# A nanobody against the strand face of a FlbD family protein

A proline interrupts a strand rich in glutamates on the surface of the target, a flagellar FlbD family protein from Chryseobacterium. Its ring offers a small nonpolar platform among acidic side chains and exposed backbone groups. The binder is a nanobody of 124 residues.

Target sequence: MIELLEIHGNPIELNINEIRRYRGTDSPKNGTWIEMNSGTEFRVFESFEEVDEKVEEQKRKATLTNK

Starting nanobody: QVQLQESGGGLVQAGESLRLSCAASGGTFSINLMGWFRQAPGKEREFVASIWVSTGATYAMDFVKGRFTISRDNSKNTLYLQMNSLKPEDTAVYYCAAYNREGQSPGRLTWNYWGQGTQVTVSS

Predicted structure:
């Protein structure tokens, strides 16, 4: 799970295994558009690099916990 | 059980500056995110800016970008909003808020704790 801030200030918690894809966007500026496997979309303040870092950090933590 | 108390509001003229404070007490070590909201008469409450406690990363709405700066003093558990170049449109009750993940279901979450608000009035 990762925590992000949706545009207009709503905190969200997403299961990284349910994220289909994400890409940078200008709305919000320097933010990220995220599509879930369900088709639900989020626009977050975090940059693509910030989202990608959180996703990779969570993958690393999950690997260590499962070993 | 987290309690938030705002201060620093008041009446100022357009172009002036004001600094809001929010003192947090109680179980504050579990707070993930702190922020400021505002509500003008007859309007819905709107997000202004926030800061993630662990990283210090900040985010703000475009309507305040370049004028308002959010910051936090970890040693005092105090959140600040520095408001520069104030405009009459900034007139509102400003609320401090805090987010804690505990006890919420995944997906869209809510800010759990709210202050009572402090009035900011900007005259032309």
């Amino acid at each position: 799970m990762i925590e992000l801030l949706e545009i207009h200030g709503n905190p969200i918690e997403l299961n990284i295994n349910e994220i289909r894809r994400y890409r940078g966007t200008d709305s919000p500026k320097n933010g990220t558009w995220i599509e879930m496997n369900s088709g639900t979309e989020f626009r977050v303040f975090e940059s693509f690099e910030e989202v990608d870092e959180k996703v990779e950090e969570q993958k690393r933590k999950a690997t260590l916990t499962n070993k | 059980q987290v309690q938030l108390q705002e201060s620093g509001g008041g009446l100022v003229q357009a172009g002036e500056s004001l600094r809001l404070s929010c003192a947090a007490s109680g179980g504050t070590f579990s707070i993930n995110l702190m922020g400021w909201f505002r509500q003008a008469p007859g309007k819905e409450r709107e997000f202004v800016a926030s800061i993630w406690v662990s990283t210090g990363a900040t985010y703000a709405m475009d309507f305040v970008k370049g004028r308002f700066t959010i910051s936090r003093d970890n040693s005092k558990n105090t959140l600040y909003l520095q408001m520069n170049s104030l405009k009459p449109e900034d007139t509102a009750v400003y609320y401090c808020a805090a987010y804690n993940r505990e006890g919420q279901s995944p997906g869209r979450l809510t800010w759990n704790y709210w202050g009572q608000g402090t009035q900011v009035t900007v005259s032309s």

The proline is target P11. The nanobody's CDR3 runs alongside it, while CDR2 reaches toward target E3, E46 and E50. Numbering is sequential along each chain and follows no antibody scheme.

Every structure here is computed, and every verdict on binding comes from a prediction rather than a measurement. Each design makes swaps in the binder and is compared with the reference, the best design so far.

## The glutamates around the proline

Carrying W52R+T110W, the binder is predicted to bind like the reference, which stays in place. In CDR2, W52 packs against target E3 and L4 and hydrogen-bonds to E46. Arginine forms salt bridges with both glutamates, but lies near the positive target K54, and binder Y59 loses its packing on E46. These gains and costs may cancel. In CDR3, T110 only grazes target P11, and W110 finds no lasting partner.

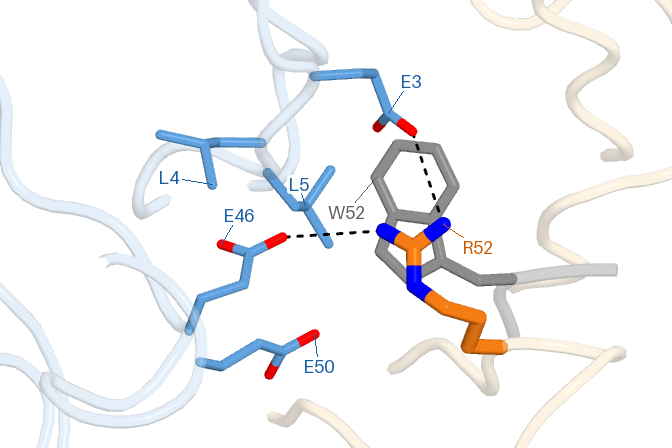
W52R near target E3, L4 and E46, with the old side chain gray, the new one orange and target residues blue. Only one of the repeated predictions is pictured each time, with dashes for its possible hydrogen bonds; the text follows the consensus of the predictions, so the two can differ.

Basically, R101L leaves predicted binding where it was, and the swap is not kept. R101, in CDR3, both packs on target E13 and forms a salt bridge with it. Leucine retains only the packing, which suggests that the charge pair adds little, perhaps because water competes for both partners.

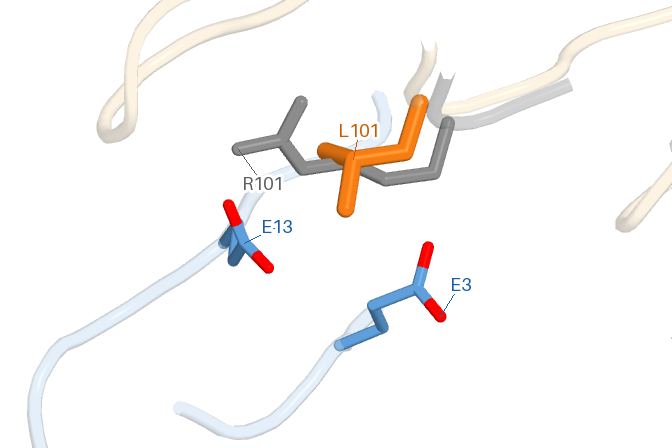
R101L beside target E3 and E13.

## The central strand and its flanks

If N100V+W111Y is made, binding is likely to be better, and this design becomes the reference. Neither side chain at CDR3 position 100 holds a target contact. Y111 keeps the tryptophan's hydrogen bond to the backbone of target G9 and its packing on P11, and now also lies against G9. Binder L33, W52 and R108 gain packing on target P11, L5 and E6, respectively. The smaller ring may let the surfaces settle closer, although valine could contribute by shaping the loop.

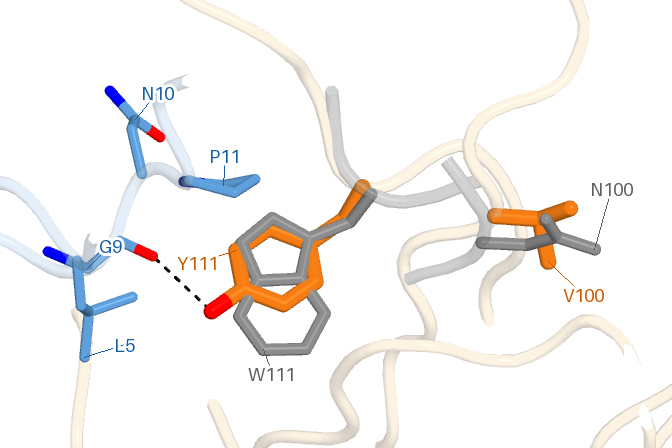
W111Y and N100V, with target G9, N10 and P11.

With N32I+Y111R, the binder is predicted to bind far worse, and the design is dropped. The model cannot place it reliably, so only the old contacts offer clues. Isoleucine cannot make the side-chain hydrogen bond from CDR1's N32 to target E3, and flexible arginine replaces the ring resting on target G9 and P11. Either loss could be responsible.

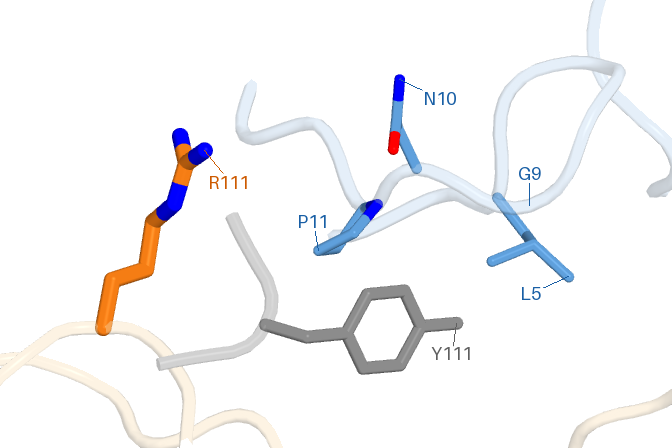
Y111R laid onto the reference pose, near target G9, N10 and P11.

S105P pushes predicted binding neither up nor down, so the reference stands. Neither serine nor proline at this CDR3 position engages the target steadily, and the loop appears to tolerate a stiffer backbone here.

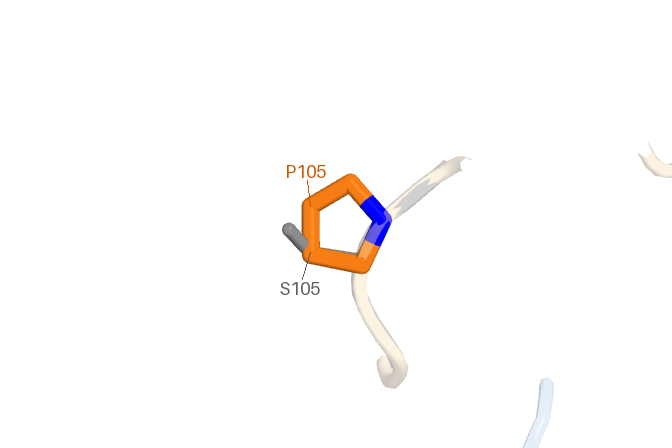
S105P, with no target residue close enough to be drawn.

If R108K+Y111Q is made, binding is likely to be far poorer, and the pair is discarded. No dependable pose emerges. R108 packs on target E6 and F42 and forms a salt bridge with E6, and lysine preserves its charge without its broad, flat end. Glutamine removes the ring at binder position 111. Both designs lacking that ring fare badly, though each carries a second swap.

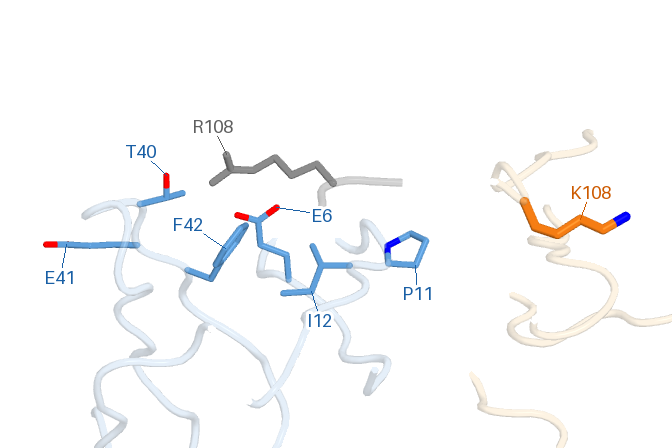
R108K laid onto the reference pose, near target E6, I12 and F42.

Carrying W52M+L109W, the binder is expected to bind far worse than the reference, which is retained. Its placement is uncertain. Methionine lacks the hydrogen-bond donor that both tryptophan and arginine present to target E46. In CDR3, L109 pairs backbone to backbone with target P11 and packs along P11, I12 and E13, where tryptophan may be too bulky. The two effects cannot be separated.

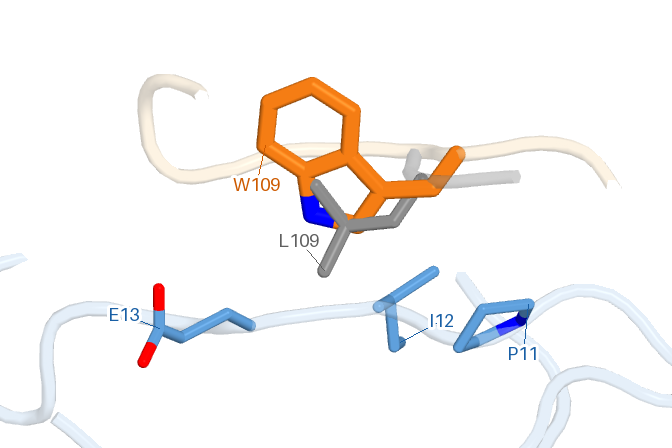
L109W beside target P11, I12 and E13.

## CDR3 and its neighboring loops

Basically, Y99V+R101W pushes predicted binding downward, and neither swap is kept. Y99 packs on target E3 and P11 and hydrogen-bonds to E3, whereas the shorter valine reaches only P11. W101 spreads across all of target E3, P11 and E13, hydrogen-bonding to E13 in place of the salt bridge. Meanwhile, binder N32 and W52 lose their hydrogen bonds. A large ring at one position may disturb its neighbors, or fail to replace the ring removed nearby.

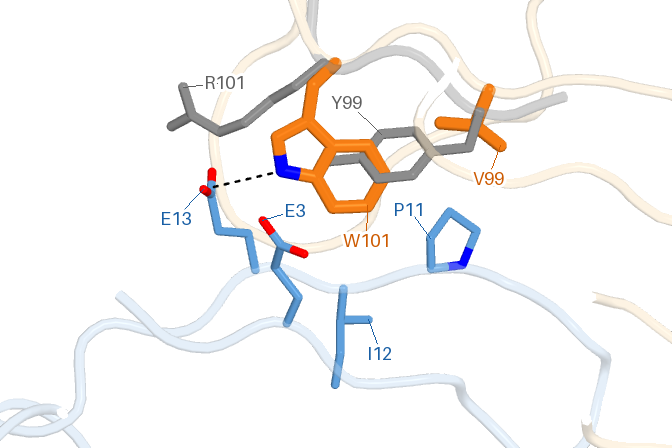
R101W and Y99V, with target E3, P11 and E13.

If Y99D+P106T is made, binding is likely to be far poorer, so the reference is unchanged. The model settles on no trustworthy complex. Aspartate puts a negative charge where tyrosine meets target E3, making repulsion a plausible cause. Threonine also replaces the CDR3 proline that rests on target M1, and its share is unknown.

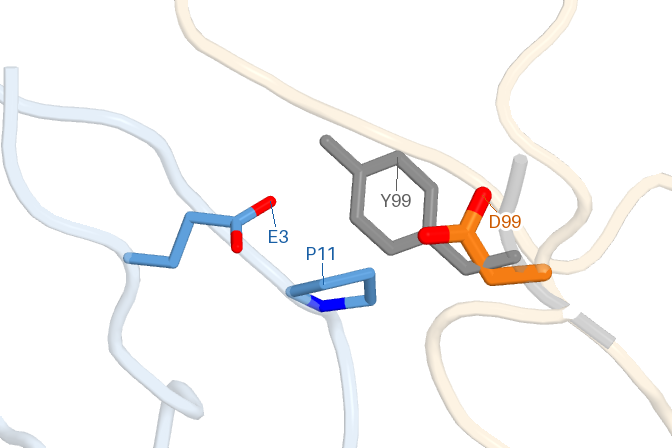
Y99D near target E3 and P11.

With F29S+V53L, the binder is predicted to bind much like the reference, and the pair is set aside. These CDR1 and CDR2 positions have no persistent target contact before or after, which probably explains why even the loss of a phenyl ring goes unnoticed.

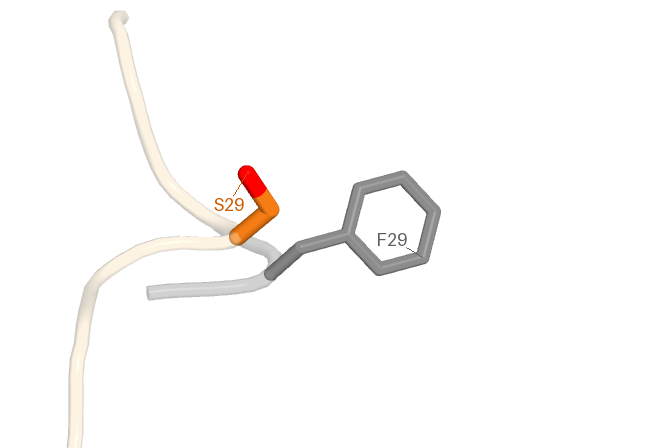
F29S, with no target residue near enough to appear.

Y99N+L109F pushes predicted binding down and is not carried forward. F109 preserves leucine's backbone bond and its packing along the target strand. N99, however, loses tyrosine's hold on target E3 and P11, and binder R101 stops packing on target E13. Position 99 is the likelier cause, since every design that shortens it loses ground, although none does so in isolation.

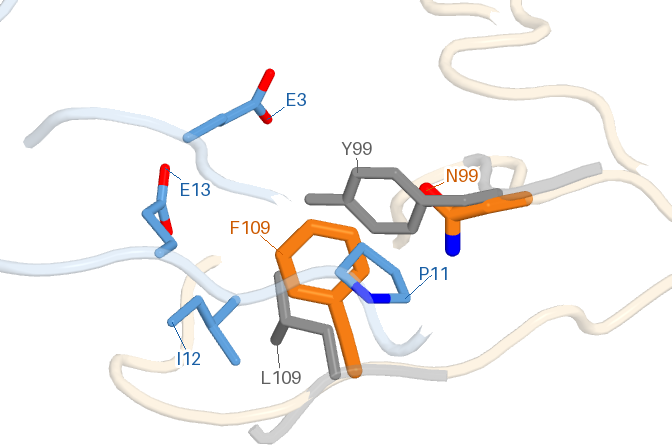
L109F and Y99N, with target E3, P11, I12 and E13.

## The strand edge and the target's amino terminus

If R101Y+S105P is made, binding is likely to be better, and the pair enters the reference. Y101 gives up the salt bridge and only brushes target E13, while P105 makes no steady contact. Binder N32 and Y99 lose their hydrogen bonds to target E3, and W52 its packing on L5. The contacts do not explain the gain. Because S105P alone is neutral, tyrosine is the likelier source, perhaps together with the proline.

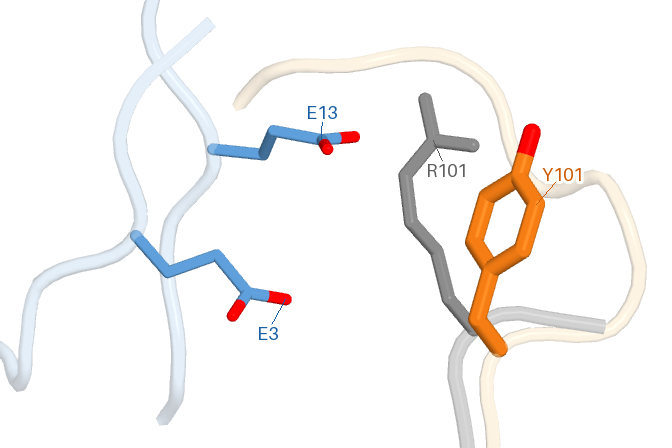
R101Y beside target E3 and E13.

Carrying L109Y, the binder is predicted to bind better, making this the new reference. The backbone bond to target P11 survives, while side-chain packing shifts from P11 and I12 to E13. Binder Y99 now hydrogen-bonds to target E13, N32 regains E3, and W52 regains L5. This single swap seems to help by seating its neighbors better.

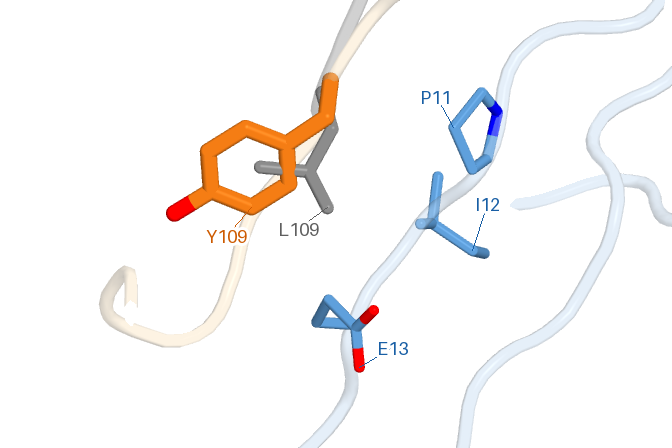
L109Y beside target P11, I12 and E13.

Basically, Q104M+P106A pushes predicted binding upward, and both CDR3 swaps are kept. Methionine, like glutamine, only skims target M1. Alanine exchanges proline's packing on M1 for glancing contact with target M1, E13, L14 and N15. Such light contacts hardly account for the gain, though removing the proline may let the loop relax against the strand.

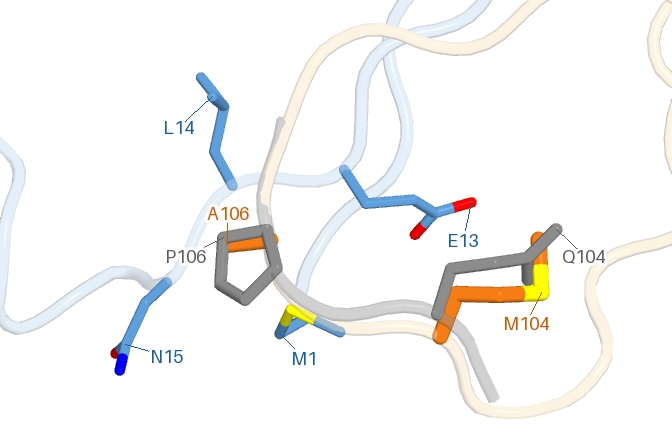
P106A and Q104M, with target M1, E13, L14 and N15.

If G107K+R108I is made, binding is likely to be far poorer, and the design is rejected. K107 retains glycine's backbone bond to target E13. I108 still packs on target I12 and F42 and adds N10, but loses E6 and its salt bridge. Elsewhere, binder N32 lets go of target E3, and packing shifts from target L5 toward P11. The lost charge pair is a plausible cause, as is strain from replacing a flexible glycine.

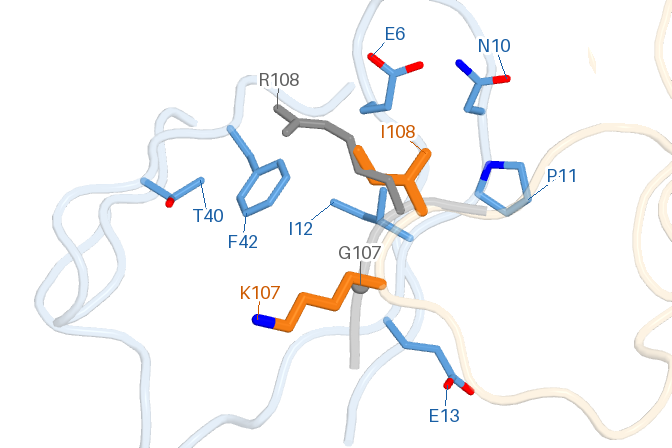
R108I and G107K, with target E6, N10, I12, E13 and F42.

With M104I, the binder is expected to bind worse, so methionine stays. Isoleucine loses the faint contact with target M1. Binder Y101 also leaves M1, although A106 now packs on it and Y109 gains target P11. Branching near the backbone may reshape the loop, showing how a residue at the fringe can still matter.

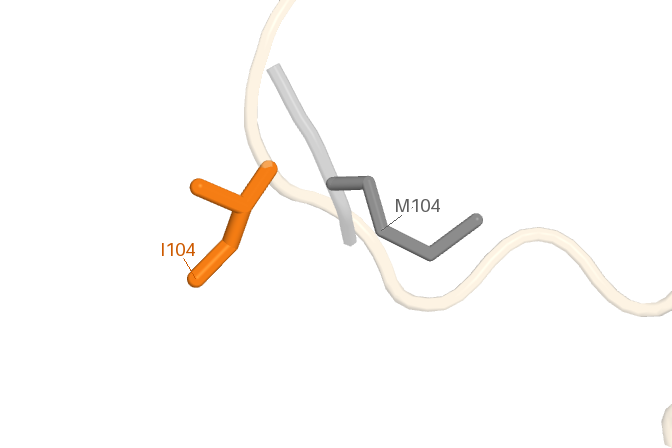
M104I, with no target residue within drawing range.

Y101R+A106P pushes predicted binding downward, and the reference holds. These reversions restore R101's salt bridge to target E13 and P106's packing on target M1. They cost the tyrosine's own packing on M1 and the hydrogen bond from binder N32 to target E3. Once again, a salt bridge at this position brings no evident advantage.

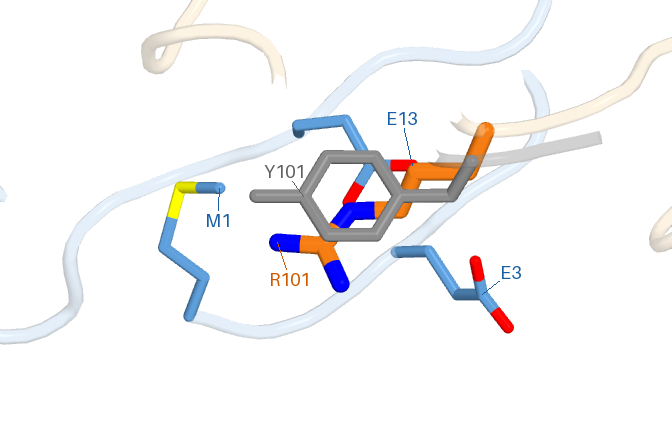
Y101R beside target M1, E3 and E13.

## The CDR2 surface

If S50D+A57S is made, binding is likely to be far poorer, and neither swap is adopted. The model finds no convincing placement. Binder S50 lies lightly against target L5 and G9, and A57 grazes target E50. Aspartate may be costly to bury beside leucine on an already acidic face, though the serine swap cannot be cleared.

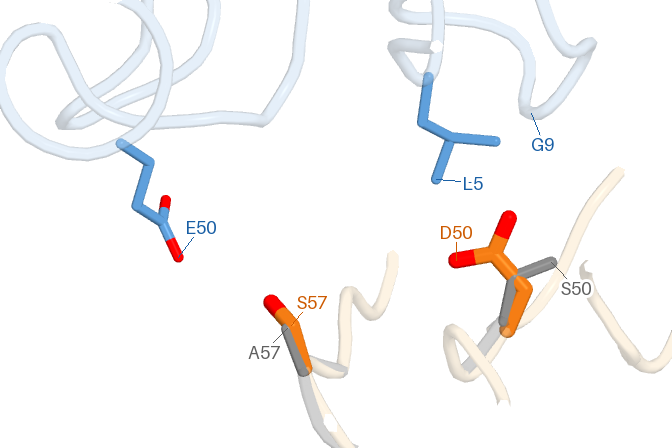
S50D and A57S laid onto the reference pose, near target L5, G9 and E50.

## What the target wants

The best design overall carries N100V+R101Y+Q104M+S105P+P106A+L109Y+W111Y. Its interface is modelled with confidence, and it is predicted to bind far better than the starting nanobody.

Final nanobody: QVQLQESGGGLVQAGESLRLSCAASGGTFSINLMGWFRQAPGKEREFVASIWVSTGATYAMDFVKGRFTISRDNSKNTLYLQMNSLKPEDTAVYYCAAYVYEGMPAGRYTYNYWGQGTQVTVSS

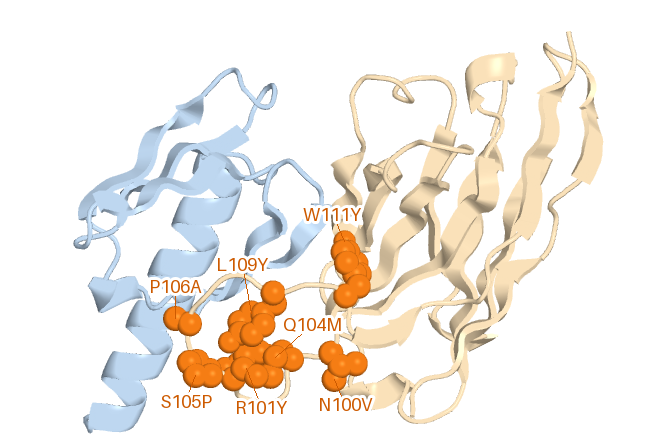
The final complex, with the target pale blue, the binder pale orange and side chains that differ from the start as orange spheres.

The predictions favor a CDR3 that pairs with the target strand through its backbone, binder G107 to target E13 and Y109 to P11, and surrounds it with tyrosines. Y99 and Y111 cover target P11 and hydrogen-bond to E13 and the G9 backbone, respectively, while Y101 and Y109 lie against E13. Tyrosine plausibly suits this face because it combines a flat packing surface with a polar tip. At the fringe, methionine is preferred to isoleucine at binder position 104, with alanine at 106.

Positive charge appears useful selectively. R108 is worth keeping against target E6, I12 and F42, whereas arginine offers no clear benefit at binder positions 52 and 101. Position 52 seems to need a long side chain that can donate a hydrogen bond to target E46. Binder N32, L33, F47 and Y59 complete the interface, although the last three are never varied.

The predictions argue against aspartate at binder positions 50 and 99, removing the rings at 99 and 111, replacing R108, and possibly tryptophan at 109. These warnings all come from paired swaps, so each remains an inference.